# Side-chain swaps in a minibinder against a Listeria UPF0310 protein

The target is UPF0310 protein HMPREF0556_10801 from Listeria grayi.

Target sequence: MMTKYWVGVASKNHVELGVDGGFSQLCHGKHAPLVRMKPGDFIFYYAPKVSLEGKESYQRIIALGKIVSEKPYQVSMGEDFHPYRKDVSFYHPEREVPLSELNQLAEWIEVRPRLRYGHFEISKSLFQAIGMLMFPSKKEK

Starting binder sequence: MISERDLAEVMKRHGFNNFAIILAAQAGSRDEDGYLTFTREQLRDILEIFTDDEREIERVADEILRVQRENFENQ

Here is the predicted structure of the unmutated complex.
């Protein structure tokens, strides 16, 4: 069993709802992306915009979480919207990682076209590189 | 149990970065004073993200568990 590392794409405000609620919702609430992720997998969230409805750019990785549940569950967010979710244990980032810094990583450049898919796997080495940018400082006594 | 500071010092001495230390600290059981307790499996799961060297993994885990054990014995 090998741990996998993921990037999910969602507007900043939607990522924040997931962080506050301890869940991952992907690709407009689809089931399939969640099935691919297993407990113990990690996900970074990339936010291209502040909100889905607006045009304000954000272009940062803003969250890191660990998948903690096995099966997706469905919730009701109104009469016509019943998205799928998985439970996630989120970390508190020390900083967000802007696209300008991500673009300095050769492995990021290779996978950047996949952002249009909304959810994709990344290598362990890219995961580590992004994590070092999000958590650059050390904890002291 | 082991403090976050002592955990970080052990891991830093062995060349681990802050990201590794943050992930490790969250893997442990935390008491009301903020001290951490680990199983060997918890330590292996985190350390293997950052190194493929199994001897290094066991050496670092041994050191963390030793500090943890010594602190318990001195209570």
């Amino acid at each position: 069993m090998m741990t996998k590392y993921w990037v999910g794409v969602a507007s900043k405000n939607h990522v924040e709802l997931g962080v506050d609620g301890g869940f991952s919702q992907l690709c407009h609430g689809k089931h399939a992306p969640l099935v691919r992720m297993k407990p113990g997998d990690f996900i970074f969230y990339y936010a291209p915009k502040v909100s889905l409805e607006g045009k304000e750019s954000y272009q940062r990785i803003i969250a890191l979480g660990k998948i903690v549940s096995e099966k997706p569950y469905q919730v009701s967010m109104g009469e016509d919207f019943h998205p799928y979710r998985k439970d996630v244990s989120f970390y508190h980032p020390e900083r967000e990682v802007p696209l300008s810094e991500l673009n300095q990583l050769a492995e990021w450049i290779e996978v950047r076209p996949r952002l249009r898919y909304g959810h994709f796997e990344i290598s362990k080495s890219l995961f580590q590189a992004i994590g070092m940018l999000m958590f650059p400082s050390k904890k002291e006594k | 149990m082991i403090s976050e500071r002592d955990l970080a010092e052990v891991m830093k001495r062995h060349g681990f970065n802050n990201f590794a230390i943050i992930l490790a600290a969250q893997a442990g059981s935390r008491d009301e004073d903020g001290y951490l307790t680990f199983t060997r499996e918890q330590l292996r799961d985190i350390l293997e993200i950052f190194t493929d060297d199994e001897r290094e993994i066991e050496r670092v885990a041994d050191e963390i568990l030793r500090v943890q054990r010594e602190n318990f014995e001195n209570q």

All structures and binding effects here, however plausible, are computed predictions and have not been measured.

## N18H

The binder's Asn18, in helix 2, hydrogen-bonds to target Glu94 and the backbone of Phe135 and Ser137, and rests against Ser137. How does a mutant with histidine here bind compared with the starting design?

Result: It is predicted to bind more tightly, and N18H is kept. His18 retains the bond to Glu94 and trades the backbone bonds for packing against target Glu94, Phe135 and Pro136. Its ring probably helps by covering more surface while remaining a hydrogen-bond partner.

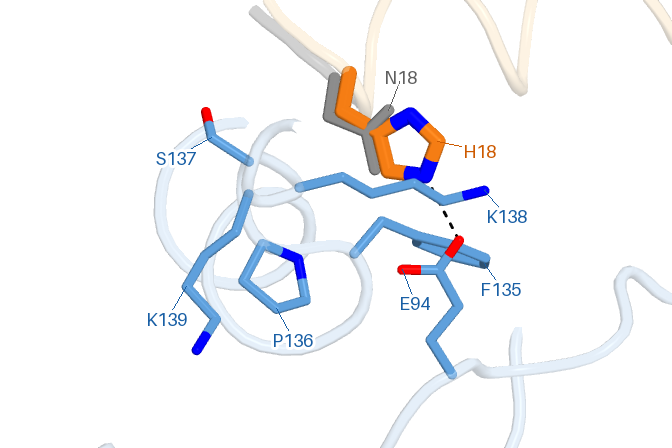
N18H, with the old side chain in gray, the new one in orange and target residues, including Glu94, Phe135 and Pro136, in blue. Each close-up shows one of several predicted models, with close polar atoms joined by dashes; the discussion ignores those that don't recur across predictions.

## Q26K

Farther along helix 2, Gln26 hydrogen-bonds to target Ser89 and lies against Tyr91. Is a swap to lysine a gain or a loss for binding?

Result: Seemingly a gain in predicted binding, so Q26K joins N18H. Lys26 still meets target Tyr91 and now hydrogen-bonds to the backbone of Phe90. Its long, flexible chain may suit lying along the aromatic ring while its amino group reaches a backbone carbonyl.

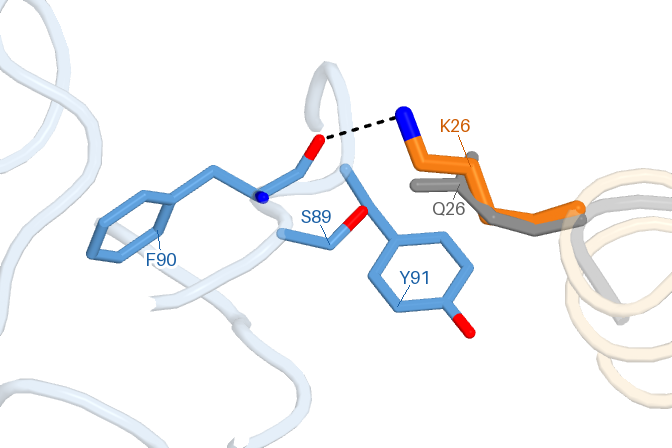
Q26K beside target Ser89, Phe90 and Tyr91.

## F19M

Phe19, in helix 2, nestles among target Leu64, Phe127, Gln128, Gly131 and Phe135. How does a methionine mutant compare with the best design so far?

Result: It is predicted to underperform by a wide margin, and Phe19 stays. Met19 reaches target Phe127, Gln128 and Gly131 but loses Leu64 and Phe135. Although hydrophobic, a slim, flexible chain probably fills this pocket less well than a broad, rigid ring.

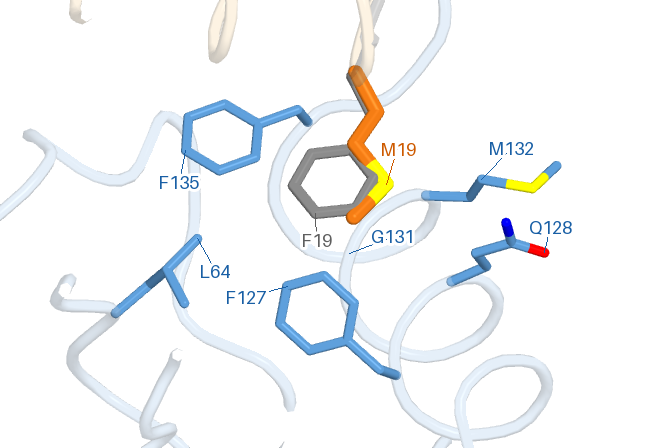
F19M among target residues including Leu64, Phe127, Gly131 and Phe135.

## F19N

This swap replaces the binder's Phe19, which spans target Leu64, Phe127 and Phe135, with asparagine. Would the mutant bind less well than the best design so far?

Result: Yes, far less well by prediction, and the swap is dropped. The binder cannot be placed reliably on the target, so its new contacts are unknown. A short, polar amide would likely leave the pocket underfilled and be costly to bury.

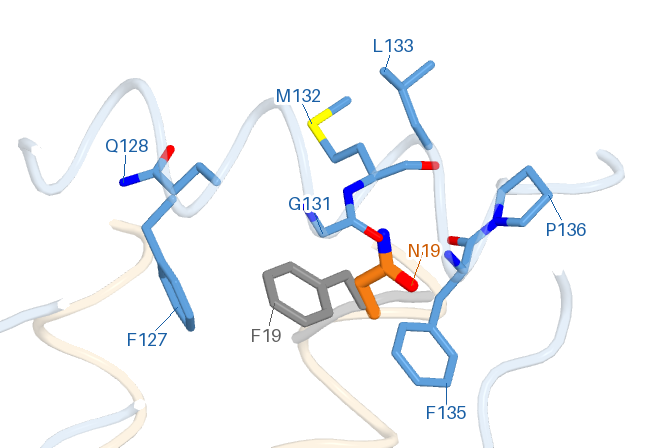
F19N laid onto the earlier design's pose, near target Phe127, Gly131, Met132 and Phe135.

## F19I and E48W

Isoleucine replaces the binder's Phe19 in that same pocket. Tryptophan also replaces Glu48 in helix 3, whose backbone hydrogen-bonds to target Lys124. How does this mutant bind compared with the best design so far?

Result: It is predicted to bind much more weakly, and neither swap is kept. No dependable bound arrangement emerges. Losing the Phe19 ring is a plausible cause given the single swaps there, but its effect cannot be separated from that of E48W.

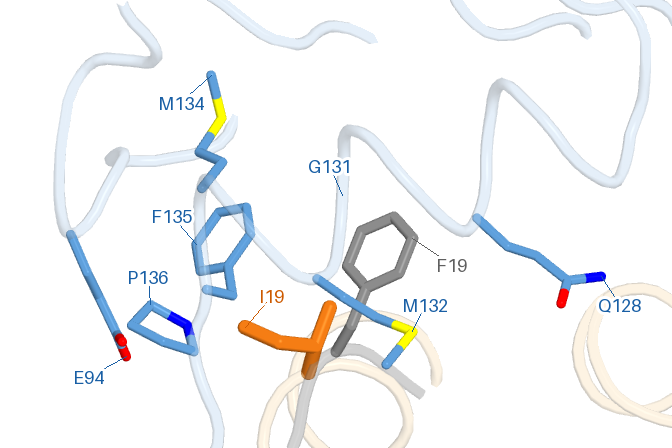
F19I laid onto the earlier design's pose, near target Gln128, Gly131, Met132 and Phe135.

## N17P and E48R

Asn17, in the loop before helix 2, only grazes target Met132 and Ser137, while the binder's Glu48 bonds to target Lys124 through its backbone. Do proline at 17 and arginine at 48 add up to a gain or a loss?

Result: Apparently a gain in computed binding, and both swaps are carried forward. Pro17 packs against target Met132, and Arg48 keeps the backbone bond. Elsewhere, binder Lys26 gains contact with target Ser89, and binder Asp52 forms a salt bridge with target Lys124. Proline may steady the loop and offer methionine a nonpolar surface, but neither swap can be credited alone.

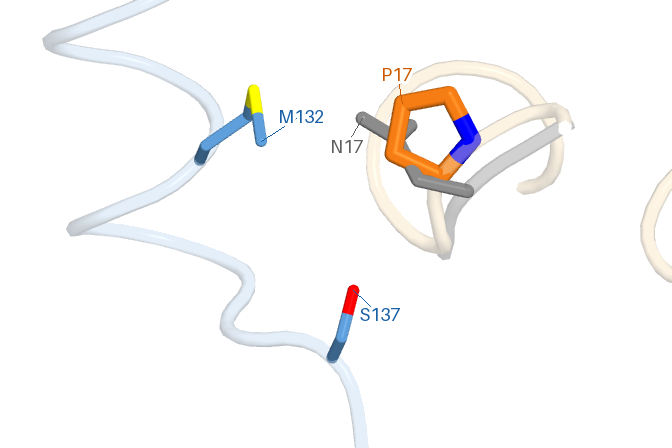
N17P beside target Met132 and Ser137.

## G28A

Gly28 sits in a loop after the binder's helix 2 and has no lasting contact with the target. How does a swap to alanine affect the binder?

Result: It probably matches the best design so far in predicted binding, and Gly28 stays. Ala28 makes no steady contact either. Binder Lys26 loses its contact with target Ser89, which suggests that this contact matters little.

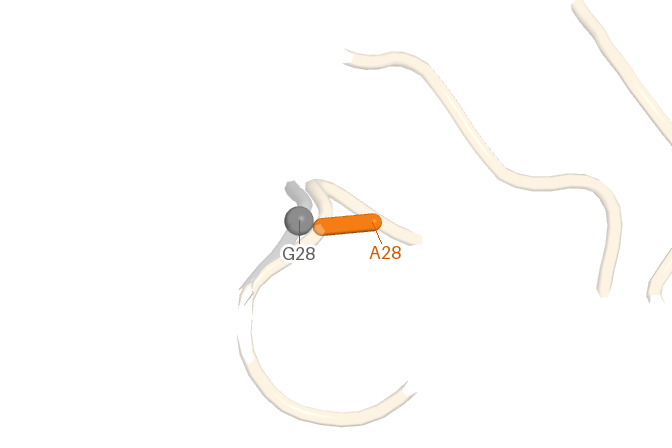
G28A, with no target residue close enough to be drawn.

## F19Y

The binder's Phe19 now touches target Leu64, Phe127, Gln128, Gly131, Met132 and Phe135. Would a mutant with tyrosine, which adds a hydroxyl to the ring, bind less well?

Result: Yes, its predicted binding is far weaker, and Phe19 is retained. Tyr19 touches the same residues, so the contacts alone do not explain the loss. The hydroxyl may crowd the pocket or be buried without a hydrogen-bond partner.

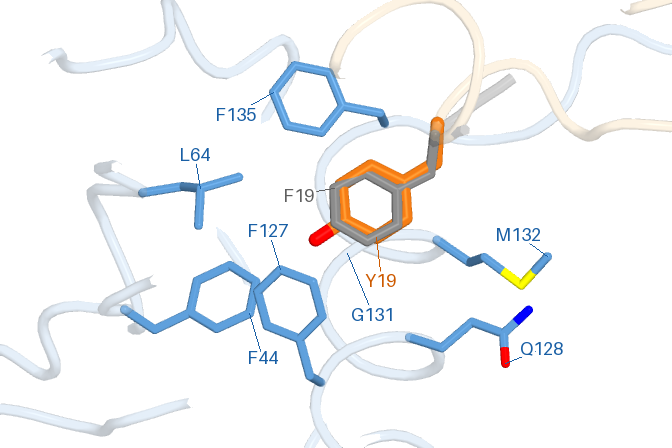
F19Y among target residues including Phe44, Leu64, Phe127 and Phe135.

## I22V

Ile22, in helix 2, leans on target Tyr91 and Phe135. How does a mutant with valine, one carbon smaller, bind compared with the best design so far?

Result: It is expected to bind about as well, and Ile22 stays. Val22 reaches both target rings, so the extra carbon of isoleucine seems dispensable.

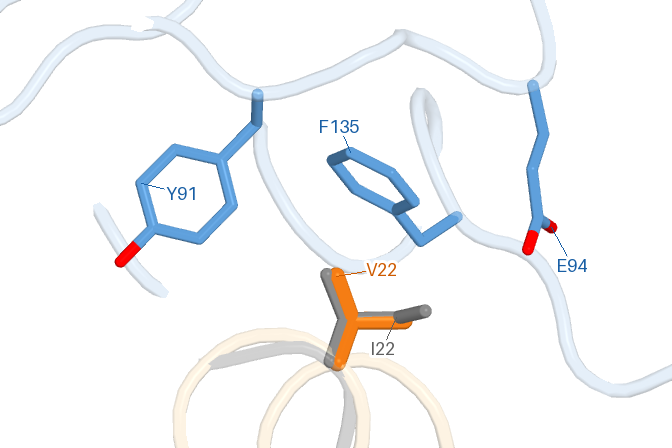
I22V near target Tyr91, Glu94 and Phe135.

## I46V

Ile46, in the binder's helix 3, makes no steady contact with the target. Is shortening it to valine a gain or a loss?

Result: Seemingly neither; the prediction is a wash, and the swap is not kept. Val46 also stays clear of the target, and the binder's fold presumably tolerates the smaller side chain.

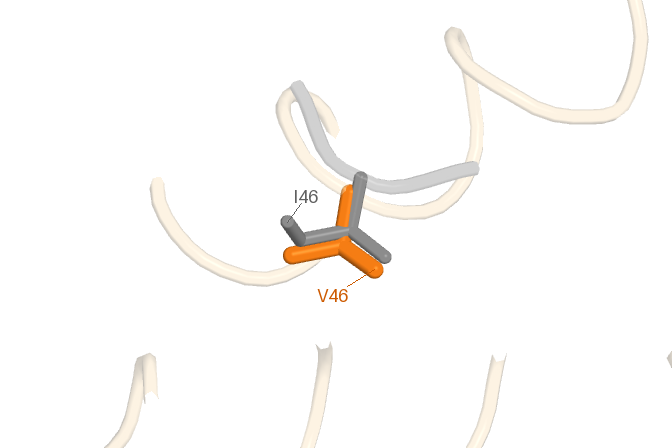
I46V, with no target residue near enough to show.

## F19L and I49L

Leucine replaces two binder residues. Phe19 occupies the pocket lined by target Leu64, Phe127 and Phe135. Ile49, in helix 3, touches target Phe42 and Phe127, and its backbone hydrogen-bonds to Gln128. How does this mutant compare with the best design so far?

Result: It is predicted to underperform badly, and both swaps are dropped. Leu19 retains only target Gly131 and Phe135. Leu49 keeps target Phe42 and Gln128, exchanges Phe127 for Thr3 and adds a backbone bond to Lys124. Binder Lys26 loses target Ser89, and binder Asp52 loses its salt bridge. Neither leucine reaches Phe127, so poorer hydrophobic packing is a likely cause, though each swap's share is unknown.

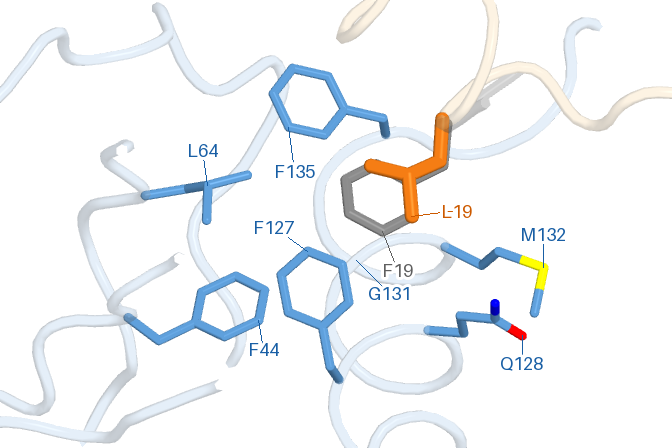
F19L among target residues including Leu64, Phe127, Gly131 and Phe135.

## K12R

Lys12, in the binder's helix 1, has no consistent partner on the target. Would an arginine mutant bind less well than the best design so far?

Result: No, it is predicted to bind about as well, and Lys12 stays. Arg12 keeps the positive charge and finds no steady partner either, which probably explains why little changes.

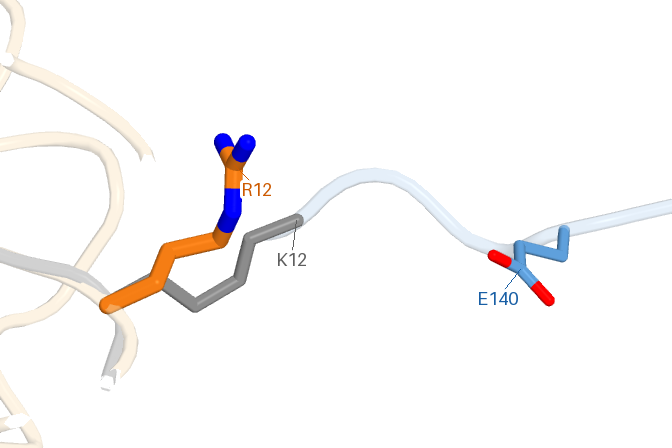
K12R with target Glu140.

## F50E

Phe50, in helix 3, rests against target Gln128. How does a mutant with glutamate here bind compared with the best design so far?

Result: Its modelled binding is much weaker, and Phe50 is retained. Glu50 hardly reaches Gln128, and binder Pro17 loses its packing against target Met132. These modest changes do not fully explain so large a drop. The ring may also brace the binder's helices, a job that a charged side chain would do poorly.

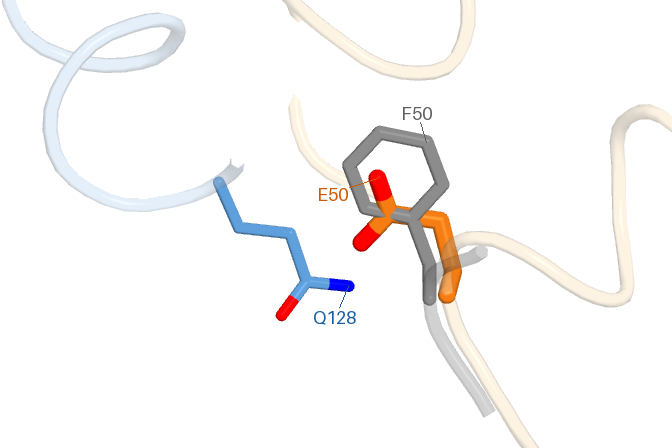
F50E beside target Gln128.

## H18D

The binder's His18 hydrogen-bonds to target Glu94 and packs against Glu94, Phe135 and Pro136. Is a swap to aspartate a gain or a loss?

Result: Seemingly a loss in predicted binding, so His18 stays. Asp18 gives up those partners and instead touches target Ser137, with hydrogen bonds from its own backbone to Ser137 and to the backbone of Lys138. Its negative charge probably repels Glu94, to which both asparagine and histidine can donate a hydrogen bond.

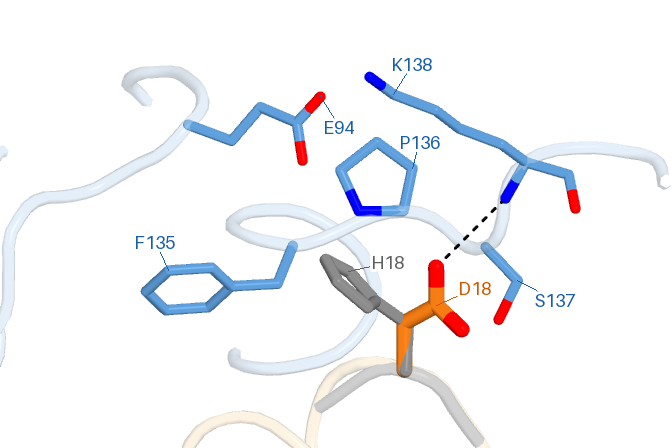
H18D near target Glu94, Phe135, Pro136, Ser137 and Lys138.

## F19M alongside Pro17 and Arg48

Methionine again replaces Phe19, now in a binder carrying N17P and E48R, where the ring touches target Met132 as well as its earlier partners. How does this mutant compare with the best design so far?

Result: It is predicted to fall far short, and the swap is dropped. Met19 reaches target Phe127, Gln128, Gly131 and Phe135 but misses Leu64 and Met132, while binder Leu23 loses target Phe127. Both methionine mutants lose Leu64, again suggesting an incompletely filled pocket.

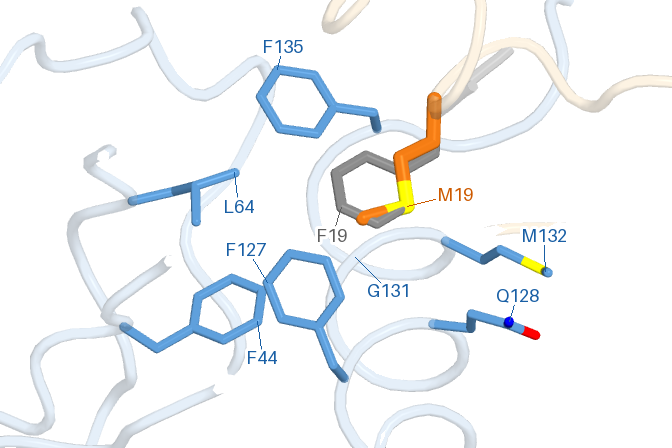
F19M among target residues including Leu64, Phe127, Met132 and Phe135.

## K12R and I57V

Arginine replaces Lys12 in helix 1, and valine replaces Ile57 in helix 4. Neither original residue steadily touches the target. Would this mutant bind less well?

Result: No, its computed binding is about the same, and neither swap is kept. Arg12 and Val57 form no lasting target contacts, as might be expected of conservative swaps outside the interface.

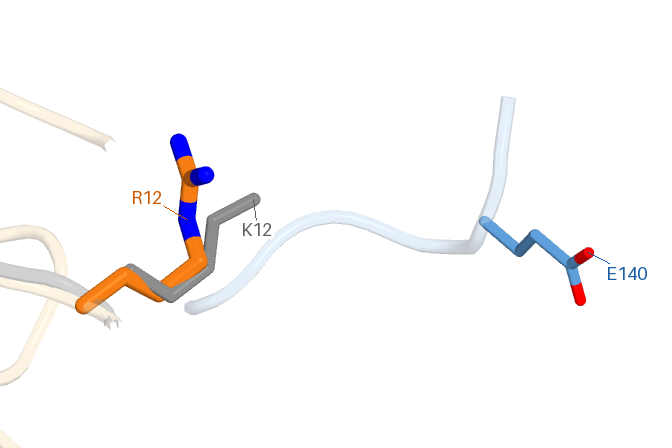
The K12R swap of this double mutant, with target Glu140.

## What this target wants from a binder

The best design overall carries N17P, N18H, Q26K and E48R. It is predicted to bind far better than the starting design, and its interface is modelled with confidence.

Final binder sequence: MISERDLAEVMKRHGFPHFAIILAAKAGSRDEDGYLTFTREQLRDILRIFTDDEREIERVADEILRVQRENFENQ

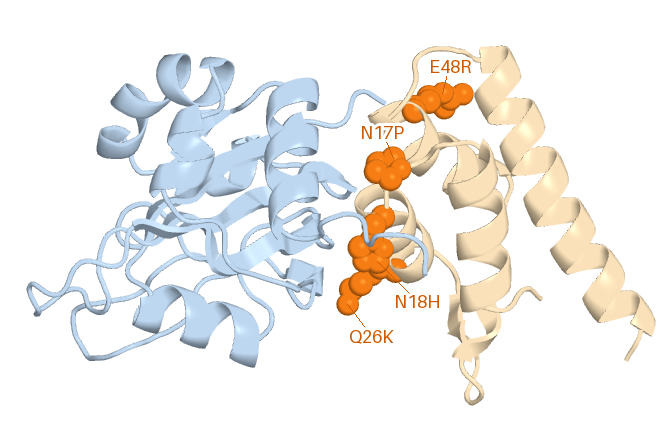
The whole final complex, with the target in pale blue, the binder in pale orange and the side chains that differ from the start as orange spheres.

The predictions most strongly favor keeping two binder phenylalanines. Phe19 fills the pocket around target Leu64, Phe127, Gly131 and Phe135, and Phe50 lies against target Gln128. Binder Ile22, Leu23 and Ile49 extend this hydrophobic face over target Phe42, Tyr91, Phe127 and Phe135. Valine serves about equally well at 22, while position 23 is untested and 49 is never changed alone.

Around that core, the predictions favor side chains that both pack and hydrogen-bond: histidine at 18 for target Glu94, and lysine at 26 for target Tyr91 and the Phe90 backbone. Proline at 17, against target Met132, and arginine at 48 are favored as a pair. Target Lys124 is held by the backbone at binder position 48 and a salt bridge from Asp52.

Conservative swaps at binder positions 12, 28, 46 and 57 make little predicted difference. The predictions argue against aspartate at 18, glutamate at 50 and every replacement tried for Phe19, even one as similar as tyrosine.